A methionine on a helix, surrounded by other nonpolar side chains, marks the site addressed here on a response regulator receiver protein from the Terrabacteria group. The binder is an antibody Fv. All structures and outcomes come from computational predictions assessed at the interface, not from measurements.

Target: MNRKILIVDDEEDVRAIAKLGLEMAAGWNVLTASSGQEALKVAATHKPDVILLDMMMPDMDGRATLQQLKANPATKKIPVILLTAKLQQSDRESFTDMDVAAIFAKPFRPLKLAEQINEVLVAL

Starting binder: VH: QVQLQQSGAELVRPGASVTLSCKASGYTFTSGLMHWVKQTPVHGLEWIGTIFPWFGDTAYNQKFKGKAILTAGKSSSTAYMELRSLTSEDSAVYYCTGKINGVDYWGQGTLVTVSA VL: DVVMTQTPLSLPVSLGDQASISCRSSQSLLGIYSQLGLHWYLQKPGQSPNLLIYKLSERASGVPDRFSGSGSGTDFTLKISRVEAEDLGVYFCSQMYNSRETFGGGTKLEIK

The predicted pose of the binder on its target:
């Protein structure tokens, strides 16, 4: 399935690597945003099929970004998948109330990312 | 300017191993990927595998699993391919090719000759 | 795995002719695959392959507009509207899907 994906991460290397992995594995149309504010604009304008959102942005931008995405009628139906290095038990408790389709670990395998995303989207 | 500089020609005996290198410059090596491609007159171009230097994550053509091992030195911006248990069928030109935002760059190729 | 079959294997032309090279995939590139992984390369004598067309129809930097790529599903075509001497060499299509790349067998574009 040909998909449009938005990758939100403040680290250029992470955005580039995820884009290359998704393009190589699935040939998807990959959009990127380097901040939460850019992500809100891109999501509202381009209406991606799914958003990969980094939670490890230093100032809670990931949480605020998710909240604003889900509050905006134009973007609230777009599934959000979190990318985070914090999958320890204490971190999982902080994620339980978040309106997300899945949580993926960082570091991720670039060539497996499309398959992981597809499994999430098919289960919705 | 993007440049991929490959190591020099190799003349090796059957059963030996050889490691080829591909030094990248002109872009951020860890933000990209590196493919390796084999070329022979009989089979044309064959993809061997791909490495993402940042994680060391790899994908291989099944035909080359066990034959080729891809690694990368992040600080040296150099990709490596080890070819093991060489036979005459491994005699070929080997290319590295870097993919940066849908644009491919190719090294000059390394000739490997396996001769008894 | 997707097999890419190129035709013809050799394409003799006169300078100024239109040339058309076909690349056929063993599976449709629609649906769960993407045609955006379809590329075309030219290898001139004694050189490395160089990208001509990427993402099905996009010309690489510096590639003249006499080159065009098209197609859908299983059938893809590279056209050269007016062949020049610098266009001679071997043309390869490639497909990148499912974390794999496969190349067509090549088409040699030659005079006569």
């Amino acid at each position: 399935m040909n998909r449009k994906i938005l990758i939100v991460d403040d680290e250029e290397d992470v955005r580039a690597i995820a884009k290359l992995g998704l393009e190589m594995a699935a040939g998807w149309n990959v959009l990127t945003a380097s901040s939460g504010q850019e992500a809100l604009k891109v999501a509202a304008t381009h209406k991606p099929d799914v958003i990969l959102l980094d939670m490890m942005m230093p100032d809670m931008d990931g949480r605020a970004t998710l909240q604003q995405l889900k509050a905006n009628p134009a973007t609230k139906k777009i599934p959000v998948i979190l990318l985070t290095a914090k999958l320890q038990q204490s971190d999982r408790e902080s994620f339980t109330d978040m309106d997300v389709a899945a949580i993926f670990a960082k570091p991720f395998r670039p060539l497996k990312l499309a398959e992981q995303i597809n499994e999430v989207l098919v289960a919705l | 300017q993007v440049q991929l500089q490959q190591s020099g020609a190799e003349l090796v005996r059957p059963g030996a191993s050889v490691t080829l290198s591909c030094k990248a410059s002109g872009y951020t090596f860890t933000s990209g990927l590196m493919h390796w491609v084999k070329q022979t007159p009989v089979h044309g171009l064959e993809w061997i595998g791909t490495i993402f230097p940042w994680f060391g994550d790899t994908a291989y053509n099944q035909k080359f699993k066990g034959k080729a091992i891809l690694t990368a030195g992040k600080s040296s911006s150099t990709a490596y391919m080890e070819l093991r248990s060489l036979t005459s069928e491994d005699s070929a030109v080997y290319y590295c090719t870097g993919k940066i935002n849908g644009v491919d760059y190719w090294g000059q190729g390394t000739l490997v000759t396996v001769s008894a | 795995d997707v097999v890419m079959t190129q035709t013809p294997l050799s394409l003799p032309v006169s300078l100024g002719d239109q040339a058309s090279i076909s690349c056929r995939s063993s599976q449709s590139l629609l649906g769960i695959y993407s045609q955006l992984g379809l590329h075309w390369y030219l290898q001139k004598p004694g050189q490395s392959p160089n990208l001509l067309i990427y993402k099905l129809s996009e010309r690489a930097s510096g590639v003249p507009d006499r080159f065009s790529g098209s197609g859908s599903g299983t059938d893809f075509t590279l056209k050269i509207s007016r062949v020049e001497a610098e266009d001679l060499g071997v043309y390869f299509c490639s497909q990148m899907y499912n974390s794999r790349e496969t190349f067509g067998g090549g088409t040699k574009l030659e005079i006569k």

Binder residues carry HC (heavy chain) or LC (light chain) and are numbered sequentially along each chain; unprefixed residues are the target's. Each step makes one substitution in the template, the best design so far.

Problem: Does HC W54L, in CDR-H2, improve complementarity with the target?

Solution: Yes, predicted binding improves, and the substitution joins the template. The tryptophan rests only against I17, whereas leucine meets D13, V14 and I17, and HC T30 gains a hydrogen bond to D13. Although HC T50 and HC F52 lose some packing, the compact side chain seems to suit this helix better.

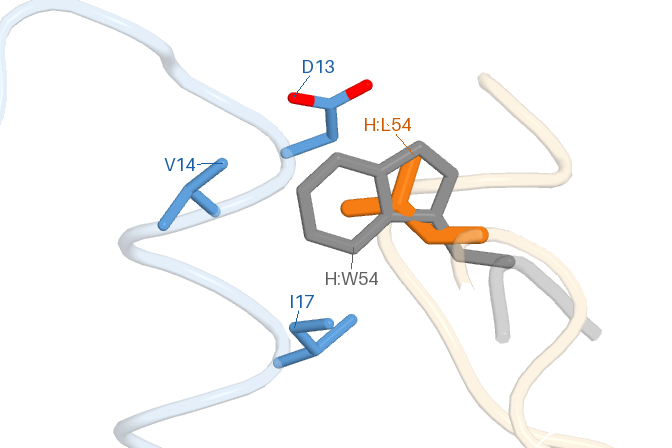
HC W54L beside D13, V14 and I17, with the old side chain gray, the new one orange and target residues blue. Throughout, dashed lines are the polar contacts of just the one model drawn; the text counts only contacts that most of the models share.

Problem: Does HC T58L, in CDR-H2, hurt binding?

Solution: No, modelled binding is essentially unchanged, and the template stays. Threonine grazes R109, and leucine only grazes R109 and L111, so the extra hydrophobic bulk probably finds little to bury.

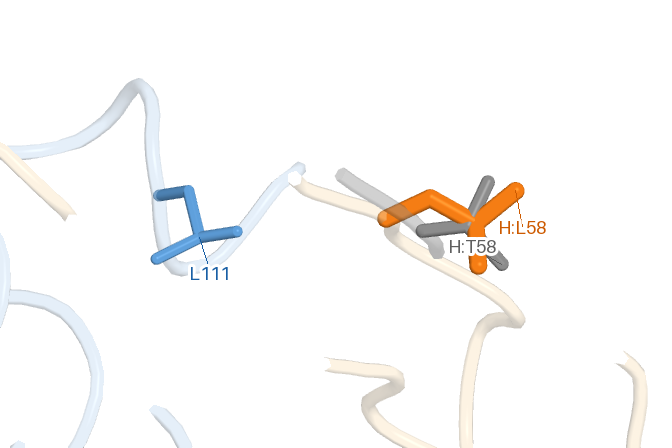
HC T58L with target L111.

Problem: What's the verdict on HC A59W, in CDR-H2?

Solution: Unfavourable, with far weaker predicted binding, so alanine remains. It lightly brushes L111, while the tryptophan variant cannot be placed with confidence. Crowding is plausible, but there are no reliable contacts to confirm it.

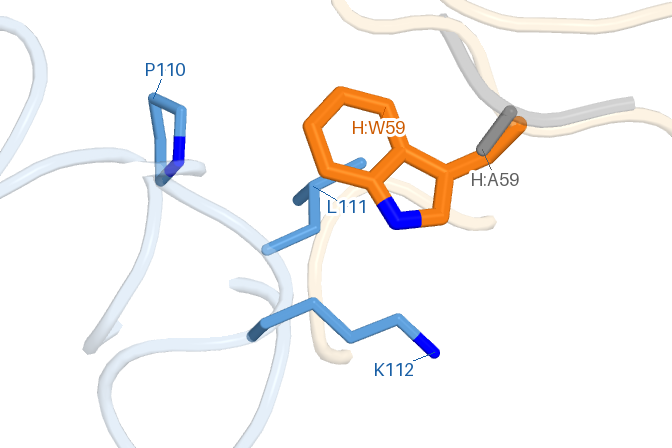
HC A59W laid onto the template's pose, with P110, L111 and K112.

Problem: Does HC F52M, in CDR-H2, improve the fit?

Solution: No, computed binding worsens sharply, and the substitution is dropped. Phenylalanine lies against I17, P110 and L111, bridging two helical stretches. Methionine yields no dependable pose, suggesting that a flexible chain is a poor stand-in for the flat ring.

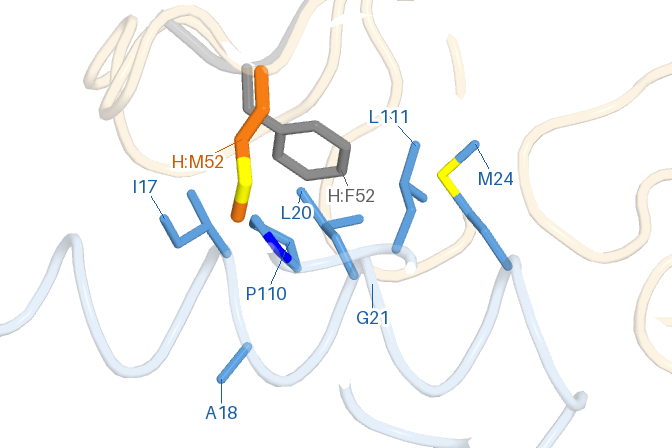
HC F52M laid onto the template's pose, with I17, A18, L20, G21, M24, P110 and L111.

Problem: Does HC F52L hurt binding?

Solution: Yes, it hurts predicted binding badly, and phenylalanine stays. Leucine also leaves the pose uncertain. Being hydrophobic is apparently not enough to fill the space between I17, P110 and L111.

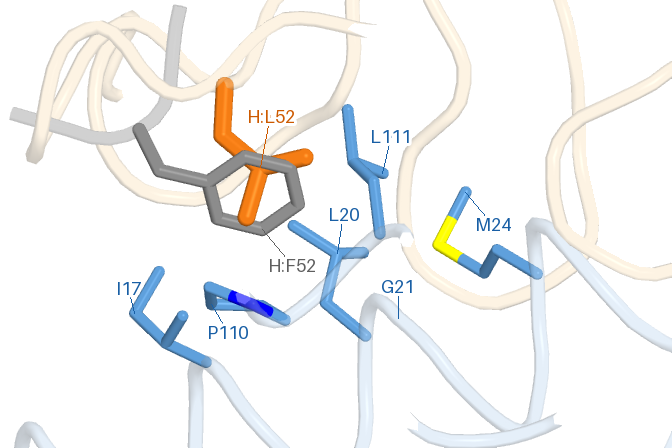
HC F52L among I17, L20, G21, M24, P110 and L111.

Problem: What's the verdict on HC F55Y, in CDR-H2?

Solution: Favourable: modelled binding improves, and tyrosine enters the template. Both rings sit against I17, P107 and F108, while HC H35 gains contact with M24. The added hydroxyl shows no hydrogen bond, so the benefit may come from a subtle reseating of the interface.

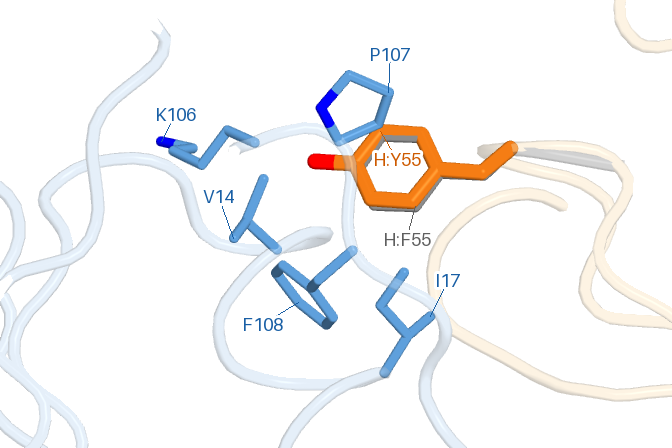
HC F55Y with V14, I17, K106, P107 and F108.

Problem: With HC Y55 in place, does HC F52M improve complementarity?

Solution: No, predicted binding is again far worse, and the template stands. This time there is a pose: methionine keeps P110 and L111 and reaches L20, but gives up the ring's contacts with I17 and G21. New contacts nearby, including a hydrogen bond from HC D57 to the L111 backbone, apparently cannot compensate.

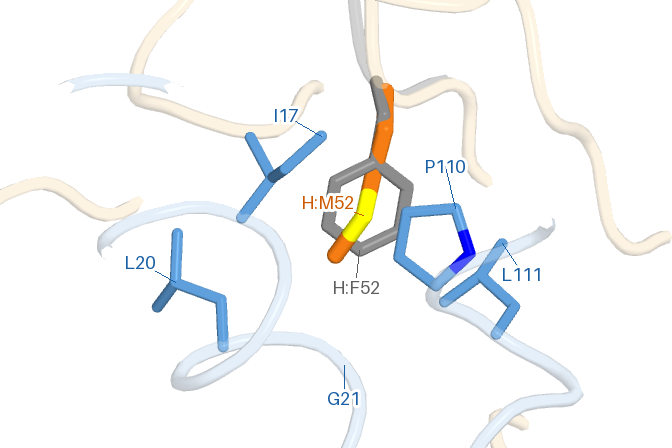
HC F52M with I17, L20, G21, P110 and L111.

Problem: Does LC Y97A, in CDR-L3, hurt binding?

Solution: No, it is predicted to help, and it is carried forward. In the template the tyrosine has no stable partner on the target, and alanine merely skims M24. Removing an idle ring may let the loop settle, though the contacts do not explain the gain.

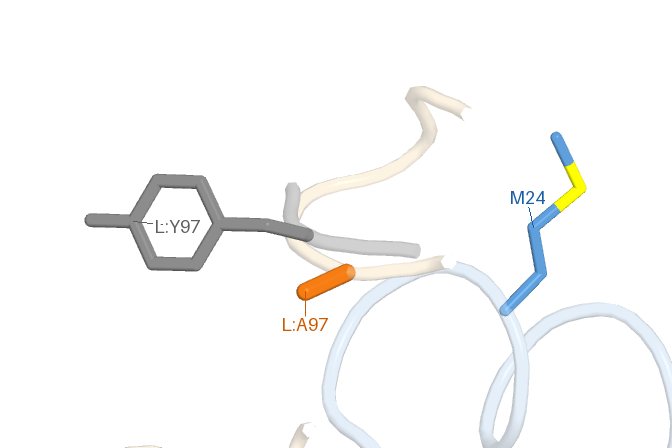
LC Y97A with target M24.

Problem: What's the verdict on LC Y33D, in CDR-L1?

Solution: Unfavourable, with weaker computed binding, so tyrosine is kept. Aspartate trades the ring's packing on G27 for a salt bridge with K19, and the binder shifts. Other contacts form, but HC T30 and HC S31 lose D13 and HC H35 loses M24. The new charge pair seems not to repay that rearrangement.

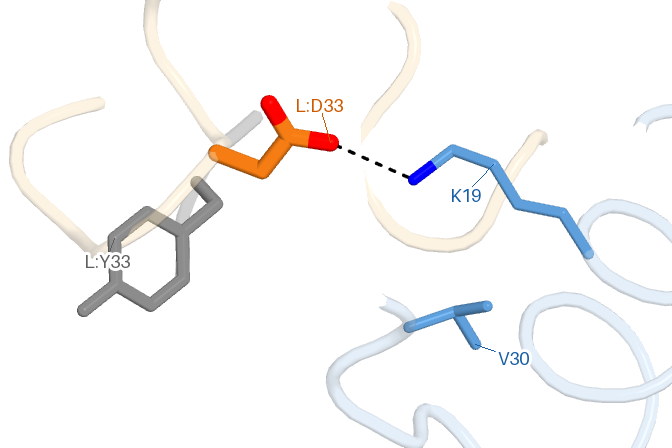
LC Y33D with K19 and V30, the old binder laid onto the new pose.

Problem: Does LC I32T, in CDR-L1, improve the fit?

Solution: No, predicted binding is about the same, and isoleucine stays. It scarcely reaches A26, and threonine scarcely reaches M1, so polarity probably matters little at this edge.

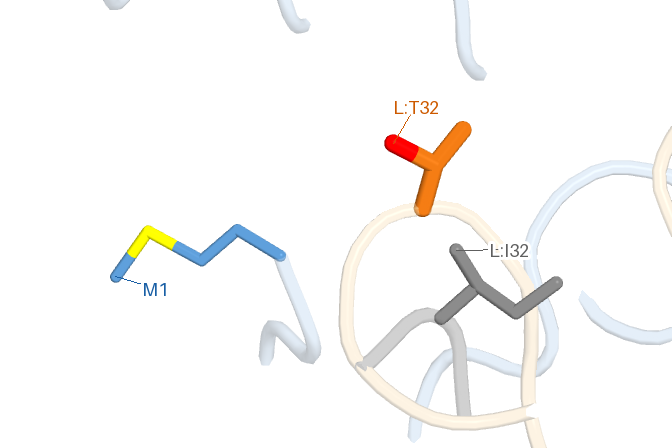
LC I32T with target M1.

Problem: Does LC S34E, in CDR-L1, hurt binding?

Solution: No, modelled binding improves, and glutamate joins the template. Neither side chain holds a lasting contact with the target, but the neighbours gain: LC I32 settles on G27, while LC Y33 forms a backbone-to-backbone hydrogen bond with G27 and leans on N29. The effect is probably indirect, through the loop's position.

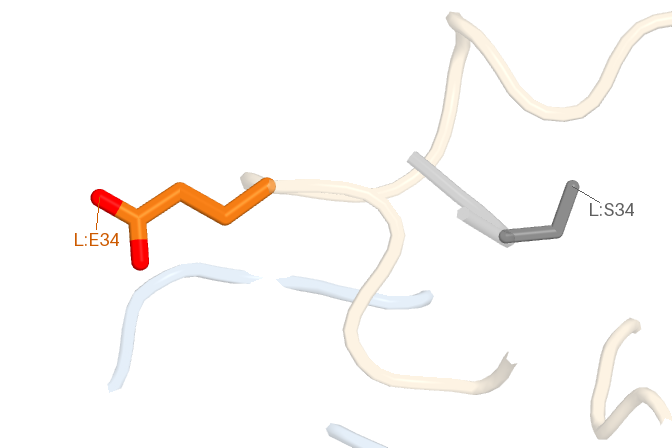
LC S34E, the old binder laid onto the new pose, with no target residue close enough to draw.

Problem: What's the verdict on HC L54W, which restores the starting residue?

Solution: Unfavourable, with much weaker predicted binding, so leucine remains. Tryptophan keeps I17 but loses D13 and V14. HC D57 gains contact with L111, yet the HC T30 hydrogen bond to D13 disappears, and HC F52 and HC Y55 both leave I17. The bulky ring likely keeps its neighbours off the helix.

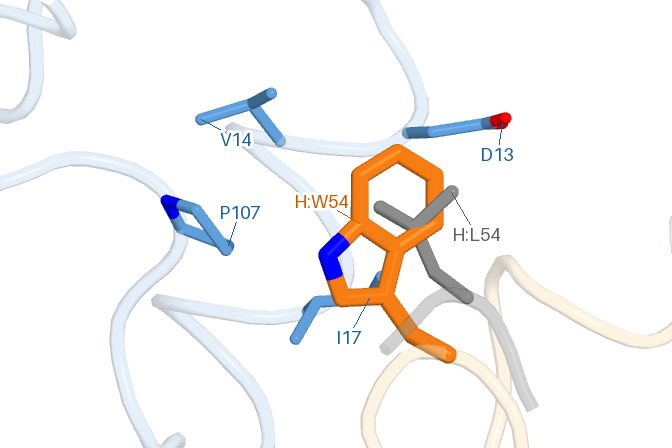
HC L54W with D13, V14, I17 and P107.

Problem: Does HC F52N improve complementarity?

Solution: No, computed binding worsens greatly, and the template is unaltered. No trustworthy pose emerges. A small polar amide presumably cannot replace a ring lodged among I17, G21, P110 and L111.

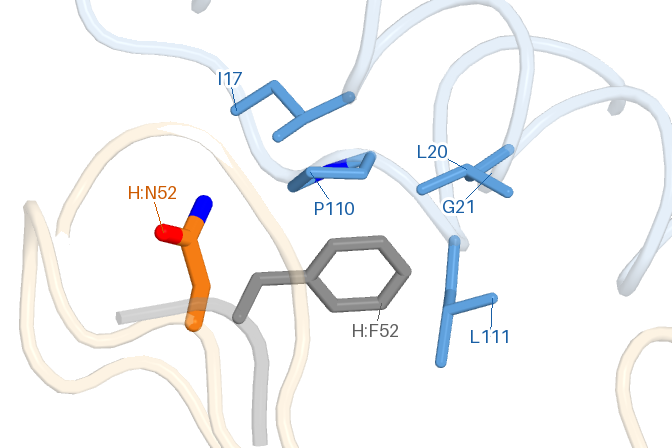
HC F52N laid onto the template's pose, with I17, L20, G21, P110 and L111.

Problem: Does HC F52W hurt binding?

Solution: Yes, predicted binding suffers severely, and phenylalanine is retained. Tryptophan is aromatic too, yet its pose is also uncertain. Together with methionine, leucine and asparagine, it suggests that this pocket needs phenylalanine's particular size and shape.

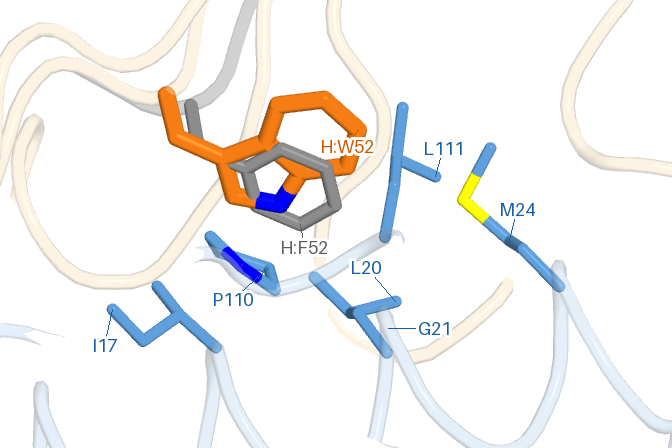
HC F52W among I17, L20, G21, M24, P110 and L111.

Problem: What's the verdict on LC S99R, in CDR-L3?

Solution: Unfavourable: modelled binding is far weaker, and serine stays. Arginine keeps the backbone hydrogen bond with M24, touches A25, and adds a salt bridge with E115 and a hydrogen bond to the L111 backbone. However, it gives up serine's packing on L111 and lies near the positive K112. CDR-L1 also rearranges, losing its backbone bond to G27 and its contact with E23 while making others. Repulsion and this disturbance may outweigh the gains.

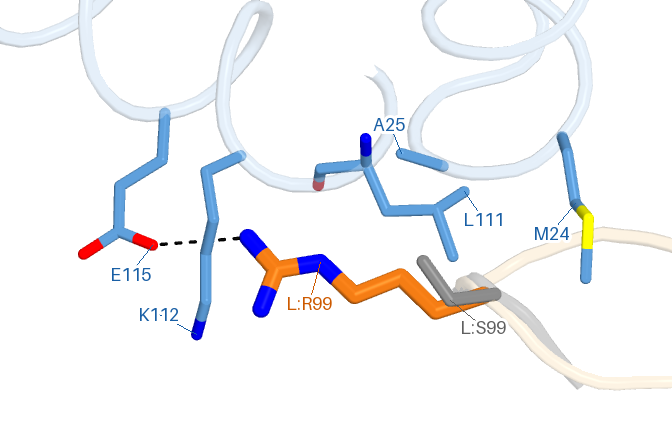
LC S99R with M24, A25, L111, K112 and E115.

The best design overall combines HC W54L, HC F55Y, LC Y97A and LC S34E. Its interface is confidently modelled, and its predicted binding is far better than the starting binder's.

Final binder: VH: QVQLQQSGAELVRPGASVTLSCKASGYTFTSGLMHWVKQTPVHGLEWIGTIFPLYGDTAYNQKFKGKAILTAGKSSSTAYMELRSLTSEDSAVYYCTGKINGVDYWGQGTLVTVSA VL: DVVMTQTPLSLPVSLGDQASISCRSSQSLLGIYEQLGLHWYLQKPGQSPNLLIYKLSERASGVPDRFSGSGSGTDFTLKISRVEAEDLGVYFCSQMANSRETFGGGTKLEIK

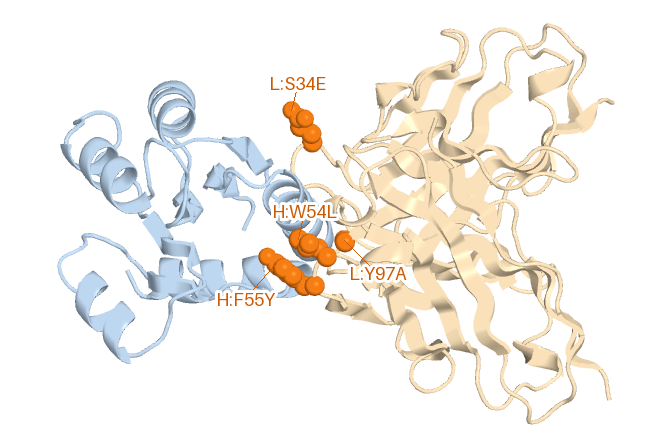
The final complex, target pale blue and binder pale orange, with side chains that differ from the start as orange spheres.

The predictions favour a closely fitted, largely nonpolar interface led by CDR-H2. It calls for phenylalanine at HC 52 among I17, G21, P110 and L111, compact leucine at HC 54 against D13, V14 and I17, and tyrosine at HC 55 against I17, P107 and F108. M24 is enclosed by HC H35, HC T50 and LC M96, with a backbone hydrogen bond to LC S99. At the rim, HC T30 hydrogen-bonds to D13, HC D57 pairs with R109, and LC Y33 holds the G27 backbone.

The models also prefer alanine at LC 97 and glutamate at LC 34, probably for indirect reasons. They advise against replacing HC F52, placing tryptophan at HC 54 or HC 59, and adding salt bridges through aspartate at LC 33 or arginine at LC 99, where the new pair comes with the loss of existing contacts.